# Refining a minibinder against a halobacterial TrmB family regulator

A tryptophan, with its broad ring and hydrogen-bonding nitrogen, marked the binding site on this TrmB family transcriptional regulator from Halobacteria. The binder was a 66-residue pair of helices joined by a loop.

Target sequence: MPDAVQKQLGDERECEGLLDCMFGMNELDRAVFRLLAESSEPLTVDHVAKFIGKERTTAYRSVKRLEEAGVAVQEQESCPKGGYHHVYRVSDPDEIANELQRMLNQWYAETGQLIQEFRDTYVKDRSSE

Starting binder: SEEDEKRLKEIYKEMSKQIEKFMEYLKKNFPGLSEEELKEIEKKKRKDLRKIMTKLWALAYFRNLQ

Backbone model:
């Protein structure tokens, strides 16, 4: 009984589930994203942790995974008593779409350039194989 | 949504196949590439694919919010 749960927890990326392996997100990350998307204002990690009922470090790691994936943005908010703290919001959908398009263009271009470079090298040197 | 999930799975499968074919192409045509170099190339491609899929998921979420 605990072995199946331990096996899933042992994989911090949760590649055991098909959907989680497709994305760099687990179920908690999706819940955090929805919270941020439905909030009218950016949230601190403490607020996220409180809302999802998890420890601060767990919420922090989730928010950073969303930021790494480019679907959440960190902002600095000045405190009236001095200093700054970090708040997070979902990325603007238009910005996500623009970034996605740039990533797809780069994916195609990089793959095509590599194939072209390899083709130019190996086709010319076929006698050495 | 369930329709969106199905589309995302199909996109993932297609892009994952493209990575597999690309890695097979590199192995076959460039034997000078080490196993570690091949692993790093695939790791980067897989990481980028996950980011692409996450962005697609987020856009599908926004579309369904209304």
């Amino acid at each position: 009984m605990p072995d199946a749960v331990q096996k899933q927890l042992g994989d911090e990326r949760e590649c055991e589930g098909l959907l989680d392996c497709m994305f760099g997100m687990n179920e908690l990350d999706r819940a955090v994203f929805r919270l941020l998307a439905e909030s009218s204002e950016p949230l601190t990690v403490d607020h996220v942790a409180k809302f999802i009922g998890k420890e601060r470090t767990t919420a922090y790691r989730s928010v950073k995974r969303l930021e790494e994936a480019g679907v959440a943005v960190q902002e600095q908010e000045s405190c009236p008593k001095g200093g700054y703290h970090h708040v997070y919001r979902v990325s603007d959908p238009d910005e996500i779409a623009n970034e996605l398009q740039r990533m797809l263009n780069q994916w195609y271009a990089e793959t095509g350039q590599l194939i072209q470079e390899f083709r130019d090298t190996y086709v010319k040197d076929r006698s050495s194989e | 949504s369930e329709e969106d999930e199905k589309r995302l799975k199909e996109i993932y499968k297609e892009m994952s196949k493209q990575i597999e074919k690309f890695m097979e192409y590199l192995k076959k045509n460039f034997p000078g590439l080490s196993e570690e170099e091949l692993k790093e190339i695939e790791k980067k491609k897989r990481k980028d694919l996950r980011k692409i899929m996450t962005k697609l998921w987020a856009l599908a979420y926004f579309r369904n919010l209304q």

All structures and effects described here are unverified predictions from a model, not measurements.

Both binder helices initially met the target's Trp107, and the second continued past the target's Phe23, Leu100 and Phe33. Each mutant changed binder residues in the running best, at first the starting design.

## Mutant 1

The F30Y, D48Y, M53G and F62Y substitutions reduced predicted affinity. The three new tyrosines formed hydrogen bonds to the target backbone at Arg119, Met103 and Ser91, respectively. Glycine at binder position 53, however, nearly lost contact with the target's Met22 and Phe23. That lost packing, along with glycine's tendency to loosen helices, may have outweighed the new bonds.

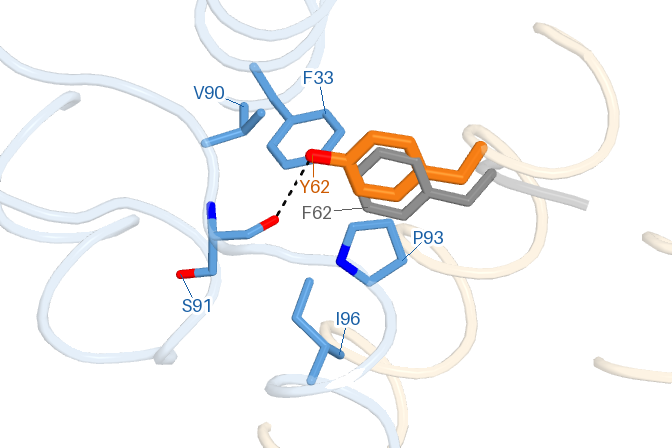
F62Y is shown with the old side chain gray, the new one orange, and target residues including Phe33, Ser91 and Pro93 blue. In every panel, a dashed line is a polar contact in that particular model; the description keeps to bonds found in a majority of the models.

## Mutant 2

Predicted binding by the M15I, I52Y, K55V and F62I mutant trailed the running best by a wide margin. Binder positions 15 and 52 lost contact with the target's Trp107, as did the unchanged Ile19 and Leu49. The short Val55 also gave up the target's Ala69, Ile96 and Glu99. Uncovering so much of the tryptophan was plausibly costly.

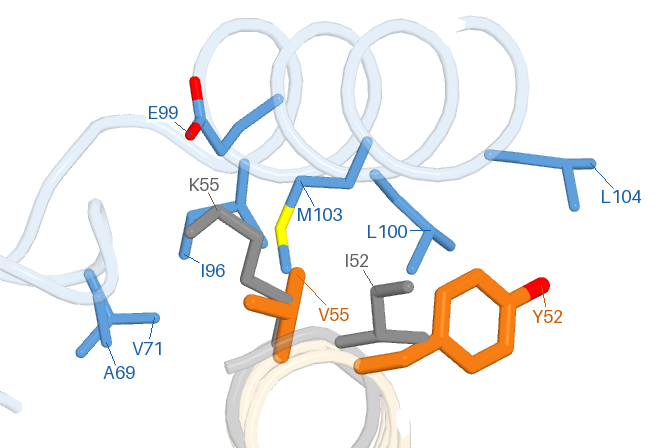
K55V and I52Y appear beside the target's Ile96, Leu100, Met103 and Leu104.

## Mutant 3

Once M53R and A58G were introduced, the binder was predicted to bind far more loosely. No reliable pose emerged, so the new contacts were unknown. Met53 had rested on the target's Met22 and Phe23, and Ala58 on its Phe33 and Val71. These nonpolar patches probably suited neither an added charge nor a missing methyl group.

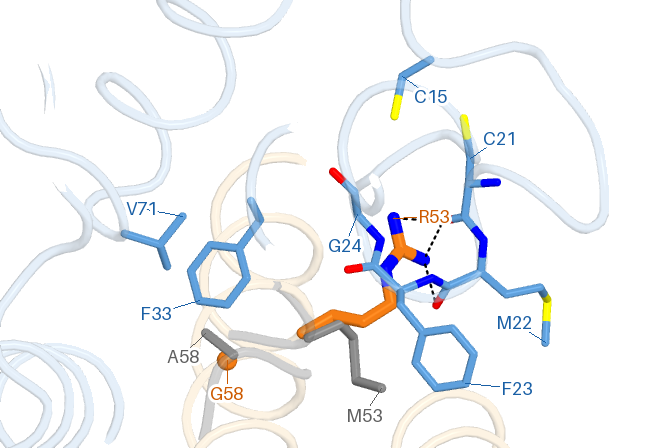
M53R and A58G are shown with the target's Met22, Phe23, Phe33 and Val71.

## Mutant 4

The K13R and R50K substitutions were about neutral for predicted affinity and were not kept. Both preserved a positive charge. Binder position 13 had no lasting target contact either way, while Lys50 retained the target's Phe23 but lost Gly24.

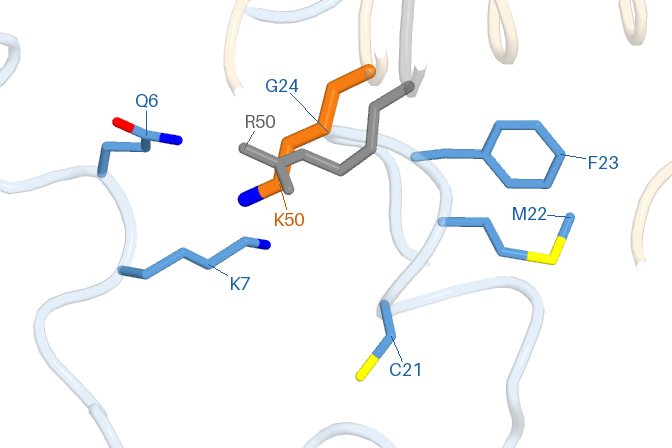
R50K appears near the target's Phe23 and Gly24.

## Mutant 5

Modelled binding by the M53Y and L59W mutant fell short of the running best. Tyr53 lost the target's Met22, Trp59 lost its Ile96, and the binder's Trp57 left the target's Phe23. Although the first helix gained contacts, the bulky rings may have fitted less well than the side chains they replaced.

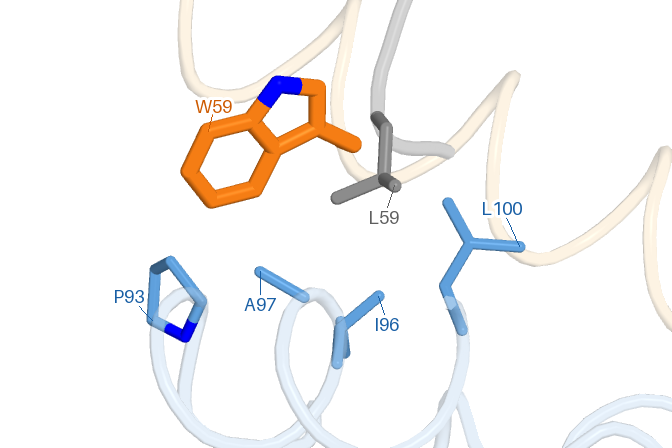
L59W is shown with the target's Pro93, Ile96 and Ala97.

## Mutant 6

With K45Q, K55L, A58I and F62L in place, the binder was expected to bind more loosely. Replacing the lysines removed hydrogen bonds to the target's Thr111 and Ala69 backbone. Ile58 reached the target's Ile96, but Leu62 no longer reached its Val90. No single change could be blamed.

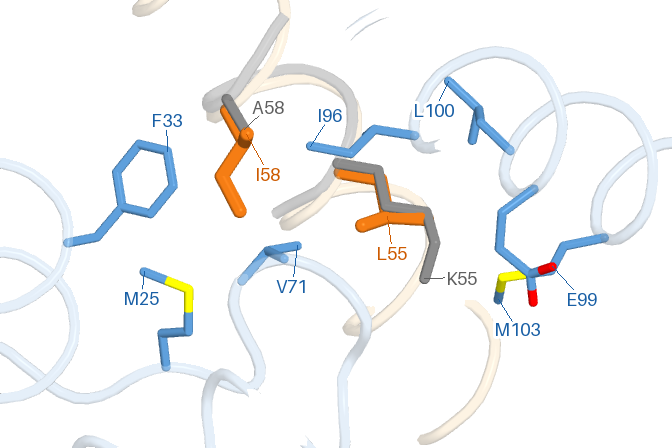
K55L and A58I appear among the target's Phe33, Val71, Ile96 and Leu100.

## Mutant 7

The N29D, K47N, L56I and F62R substitutions lowered computed affinity. Asn47 lost a salt bridge to the target's Glu68, while Asp29 only grazed its Tyr122 and Ile56 stayed on its Leu100. Arg62 gained a hydrogen bond to the target's Ser91 backbone, but laid a charged side chain against nonpolar Phe33, Val90 and Pro93, possibly a poor trade.

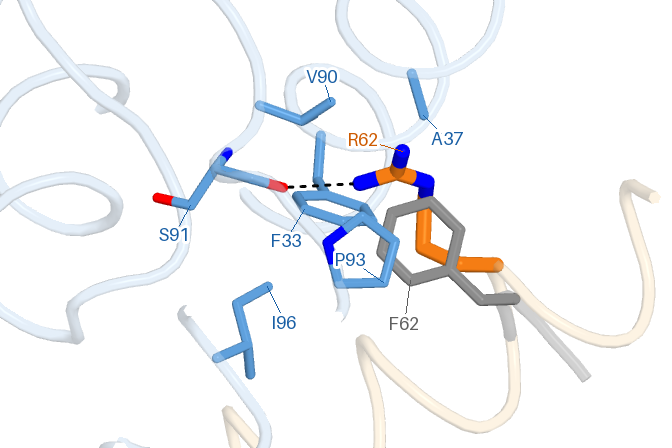
F62R is shown beside the target's Phe33, Val90, Ser91 and Pro93.

## Mutant 8

Predicted binding by the E5M and L56A mutant resembled that of the running best, which remained the starting design. Met5, in the first helix, settled against the target's Leu19 and Phe23, while Ala56 largely withdrew from its Leu100. A gain and a loss may have cancelled, or both may have mattered little.

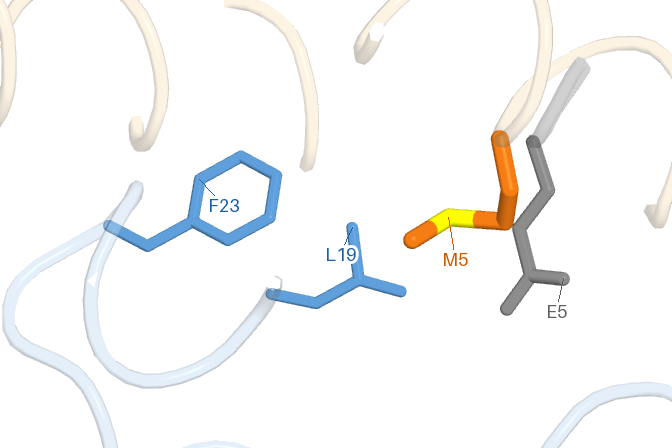
E5M appears with the target's Leu19 and Phe23.

## Mutant 9

Once Q18E, E20K, R50K and K55L were introduced, the binder was predicted to bind more tightly, and it became the running best. Glu18 and Lys20 made no stable target contact, and Lys50 kept the target's Phe23. Leu55 surrendered the hydrogen bond to the target's Ala69 and lay against Gly70, Ile96, Glu99 and Leu100. Elsewhere, binder residues gained packing against the target's Ala69, Met103 and Leu114.

Leucine plausibly suited its largely nonpolar surroundings, but K55L had also appeared in mutant 6, so the accompanying changes mattered.

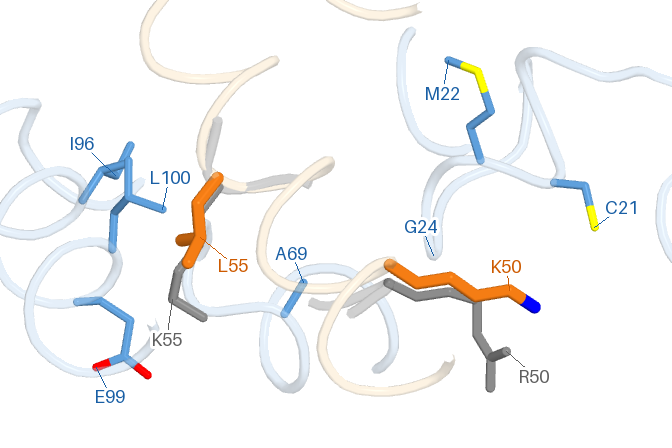
K55L and R50K are shown with the target's Gly24, Ala69, Ile96 and Leu100.

## Mutant 10

The L33I and L56A substitutions enhanced predicted affinity and were carried forward. Binder position 33, in the loop, lost its contact with the target's Phe118, and Ala56 only brushed its Leu100. These diminished contacts did not explain the improvement.

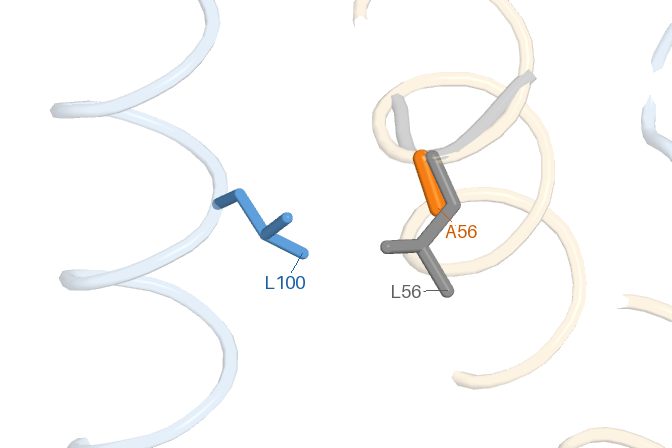
L56A appears beside the target's Leu100.

## Mutant 11

Computed binding by the L49R and L55I mutant lagged far behind the running best. Arg49 still met the target's Trp107, but brought a charge where leucine had offered nonpolar packing. Ile55 exchanged the target's Gly70 for Met103, and the binder's Lys51 lost a salt bridge to the target's Glu99. Either the charge or isoleucine's branching near the backbone could have disturbed the fit.

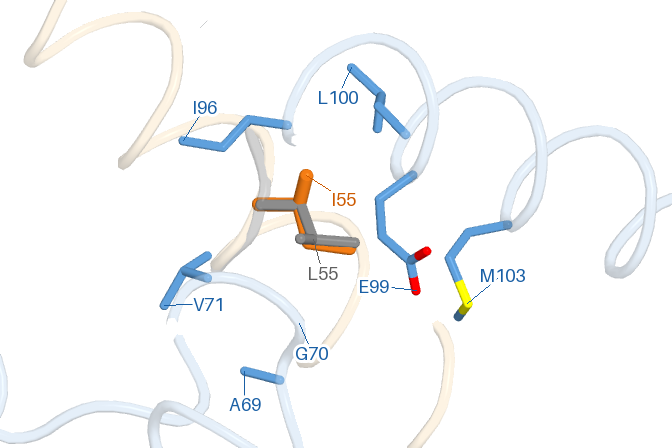
L55I is shown among the target's Gly70, Ile96, Glu99 and Met103.

## Mutant 12

With Y12W and A58V in place, the binder was predicted to bind much as before, and neither change was kept. Trp12 stayed on the target's Met22, and Val58 on its Phe33, Val71 and Ile96. Both positions apparently had room for a somewhat larger side chain.

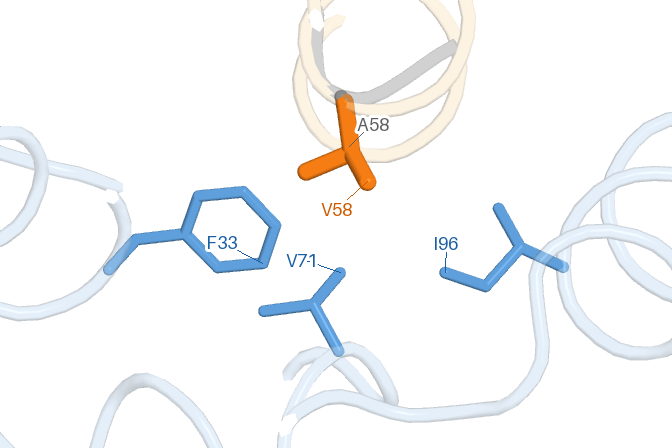
A58V appears with the target's Phe33, Val71 and Ile96.

## Mutant 13

The K45L and K50L substitutions sharply reduced modelled affinity. Leu45 remained against the target's Trp107 but could not hydrogen-bond to Thr111, while Leu50 shifted from the target's Phe23 to Gly24. Losing that bond, or two positive charges facing an acidic protein, may have been responsible.

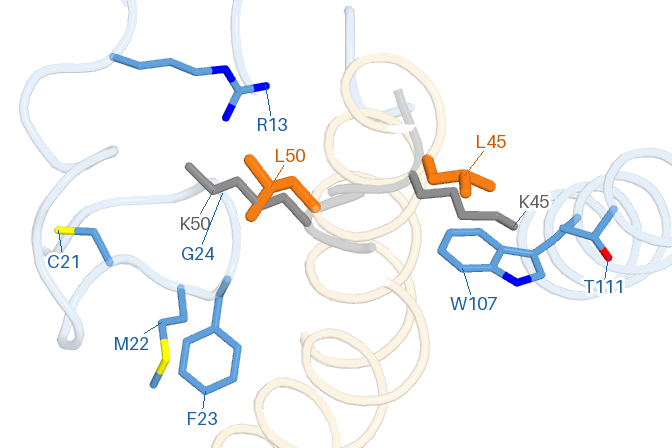
K50L and K45L are shown with the target's Phe23, Gly24, Trp107 and Thr111.

## Mutant 14

Predicted binding by the K21D and F22L mutant surpassed that of the running best, which it replaced. Binder position 21 stayed off the target. Leu22 kept the target's Thr111 and Ile115 but released Leu114, and the binder's Glu18 now hydrogen-bonded to the target's Trp107 and Tyr108. The smaller leucine may have let the first helix settle into those bonds.

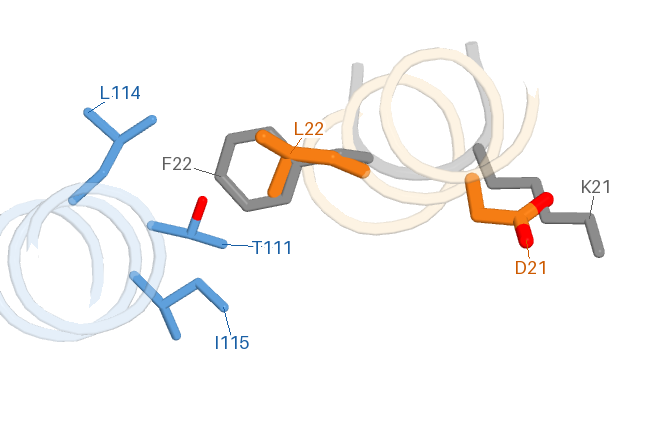
F22L and K21D appear with the target's Thr111, Leu114 and Ile115.

## Mutant 15

Once Y12H, M15R, I33L and E37R were introduced, the binder was expected to bind less tightly. His12 kept the target's Met22, but Arg15 traded methionine's packing on the target's Leu104 and Trp107 for a hydrogen bond to Tyr108. Ile33 had by now reached the target's Phe118 and Tyr122. Leu33 kept only Phe118, a contact that Arg37 lost. Thinner coverage of these rings was a plausible cause.

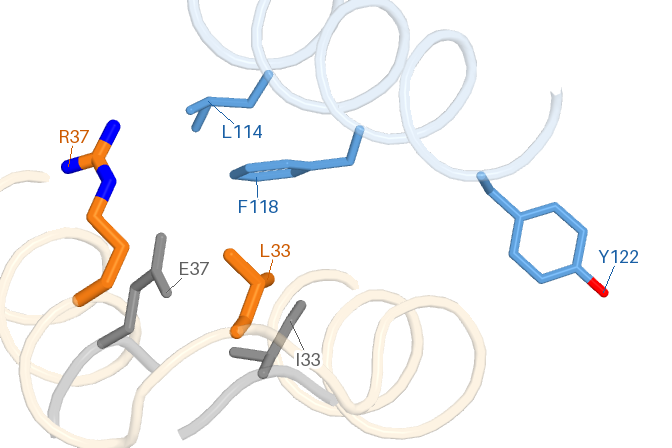
I33L and E37R are shown near the target's Leu114, Phe118 and Tyr122.

## Mutant 16

The K45R and L55K substitutions weakened predicted affinity. Arg45 kept lysine's contacts, and Lys55 restored the hydrogen bond to the target's Ala69 backbone. However, the binder's Ala58 and Phe62 both lost the target's Ile96, suggesting that close packing here was worth more than the recovered bond.

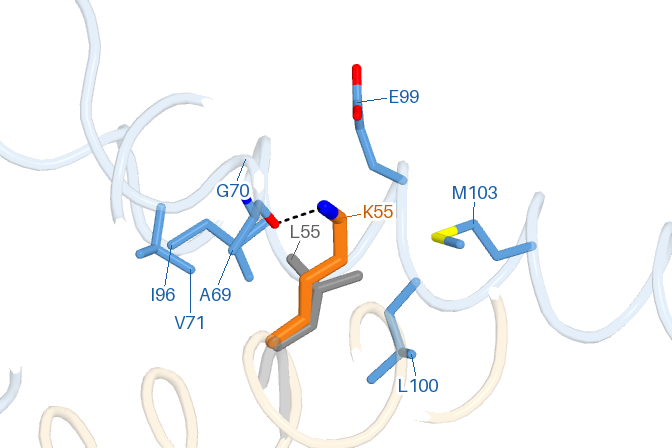
L55K appears among the target's Ala69, Ile96, Glu99 and Leu100.

## What the target wants from a binder

The best design was mutant 14: SEEDEKRLKEIYKEMSKEIKDLMEYLKKNFPGISEEELKEIEKKKRKDLKKIMTLAWALAYFRNLQ

It carried Q18E, E20K, K21D, F22L, L33I, R50K, K55L and L56A. Its interface was modelled with confidence, and its predicted binding was far better than at the start.

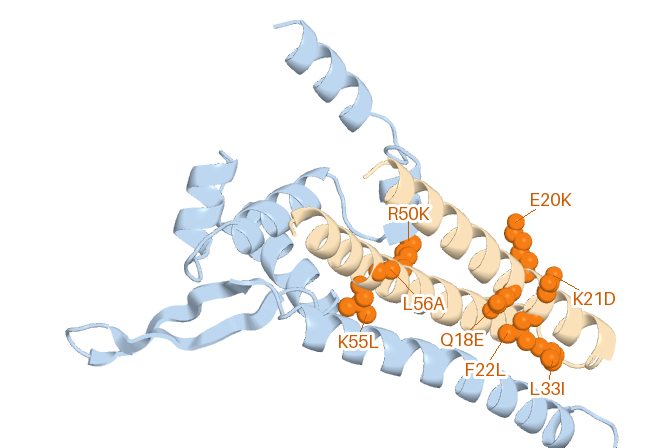
The final complex shows the target in pale blue and the binder in pale orange, with changed side chains as orange spheres.

Because changes always came in groups, lessons about single positions remained inferences. The predictions favored surrounding the target's Trp107 with the binder's nonpolar Met15, Ile19, Leu49 and Ile52. They also favored hydrogen bonds from Glu18 and Lys45, with a compact Leu22 nearby. Nonpolar binder residues in and around the loop covered the target's Phe118.

Along the binder's second helix, they favored Met53 against the target's Met22 and Phe23, Leu55 and Leu59 against its Ile96, and Phe62 against its Phe33, Val90 and Pro93. Alanine sufficed at binder position 56, as did alanine or valine at 58. The binder's Trp57 and Tyr61 also met the target's Phe33 but were never varied.

The predictions disfavored mutants that put glycine in the second helix, placed arginine on nonpolar patches, added large rings at binder positions 52, 53 or 59, or replaced Lys45 or Phe62. New hydrogen bonds often failed to compensate when packing was lost.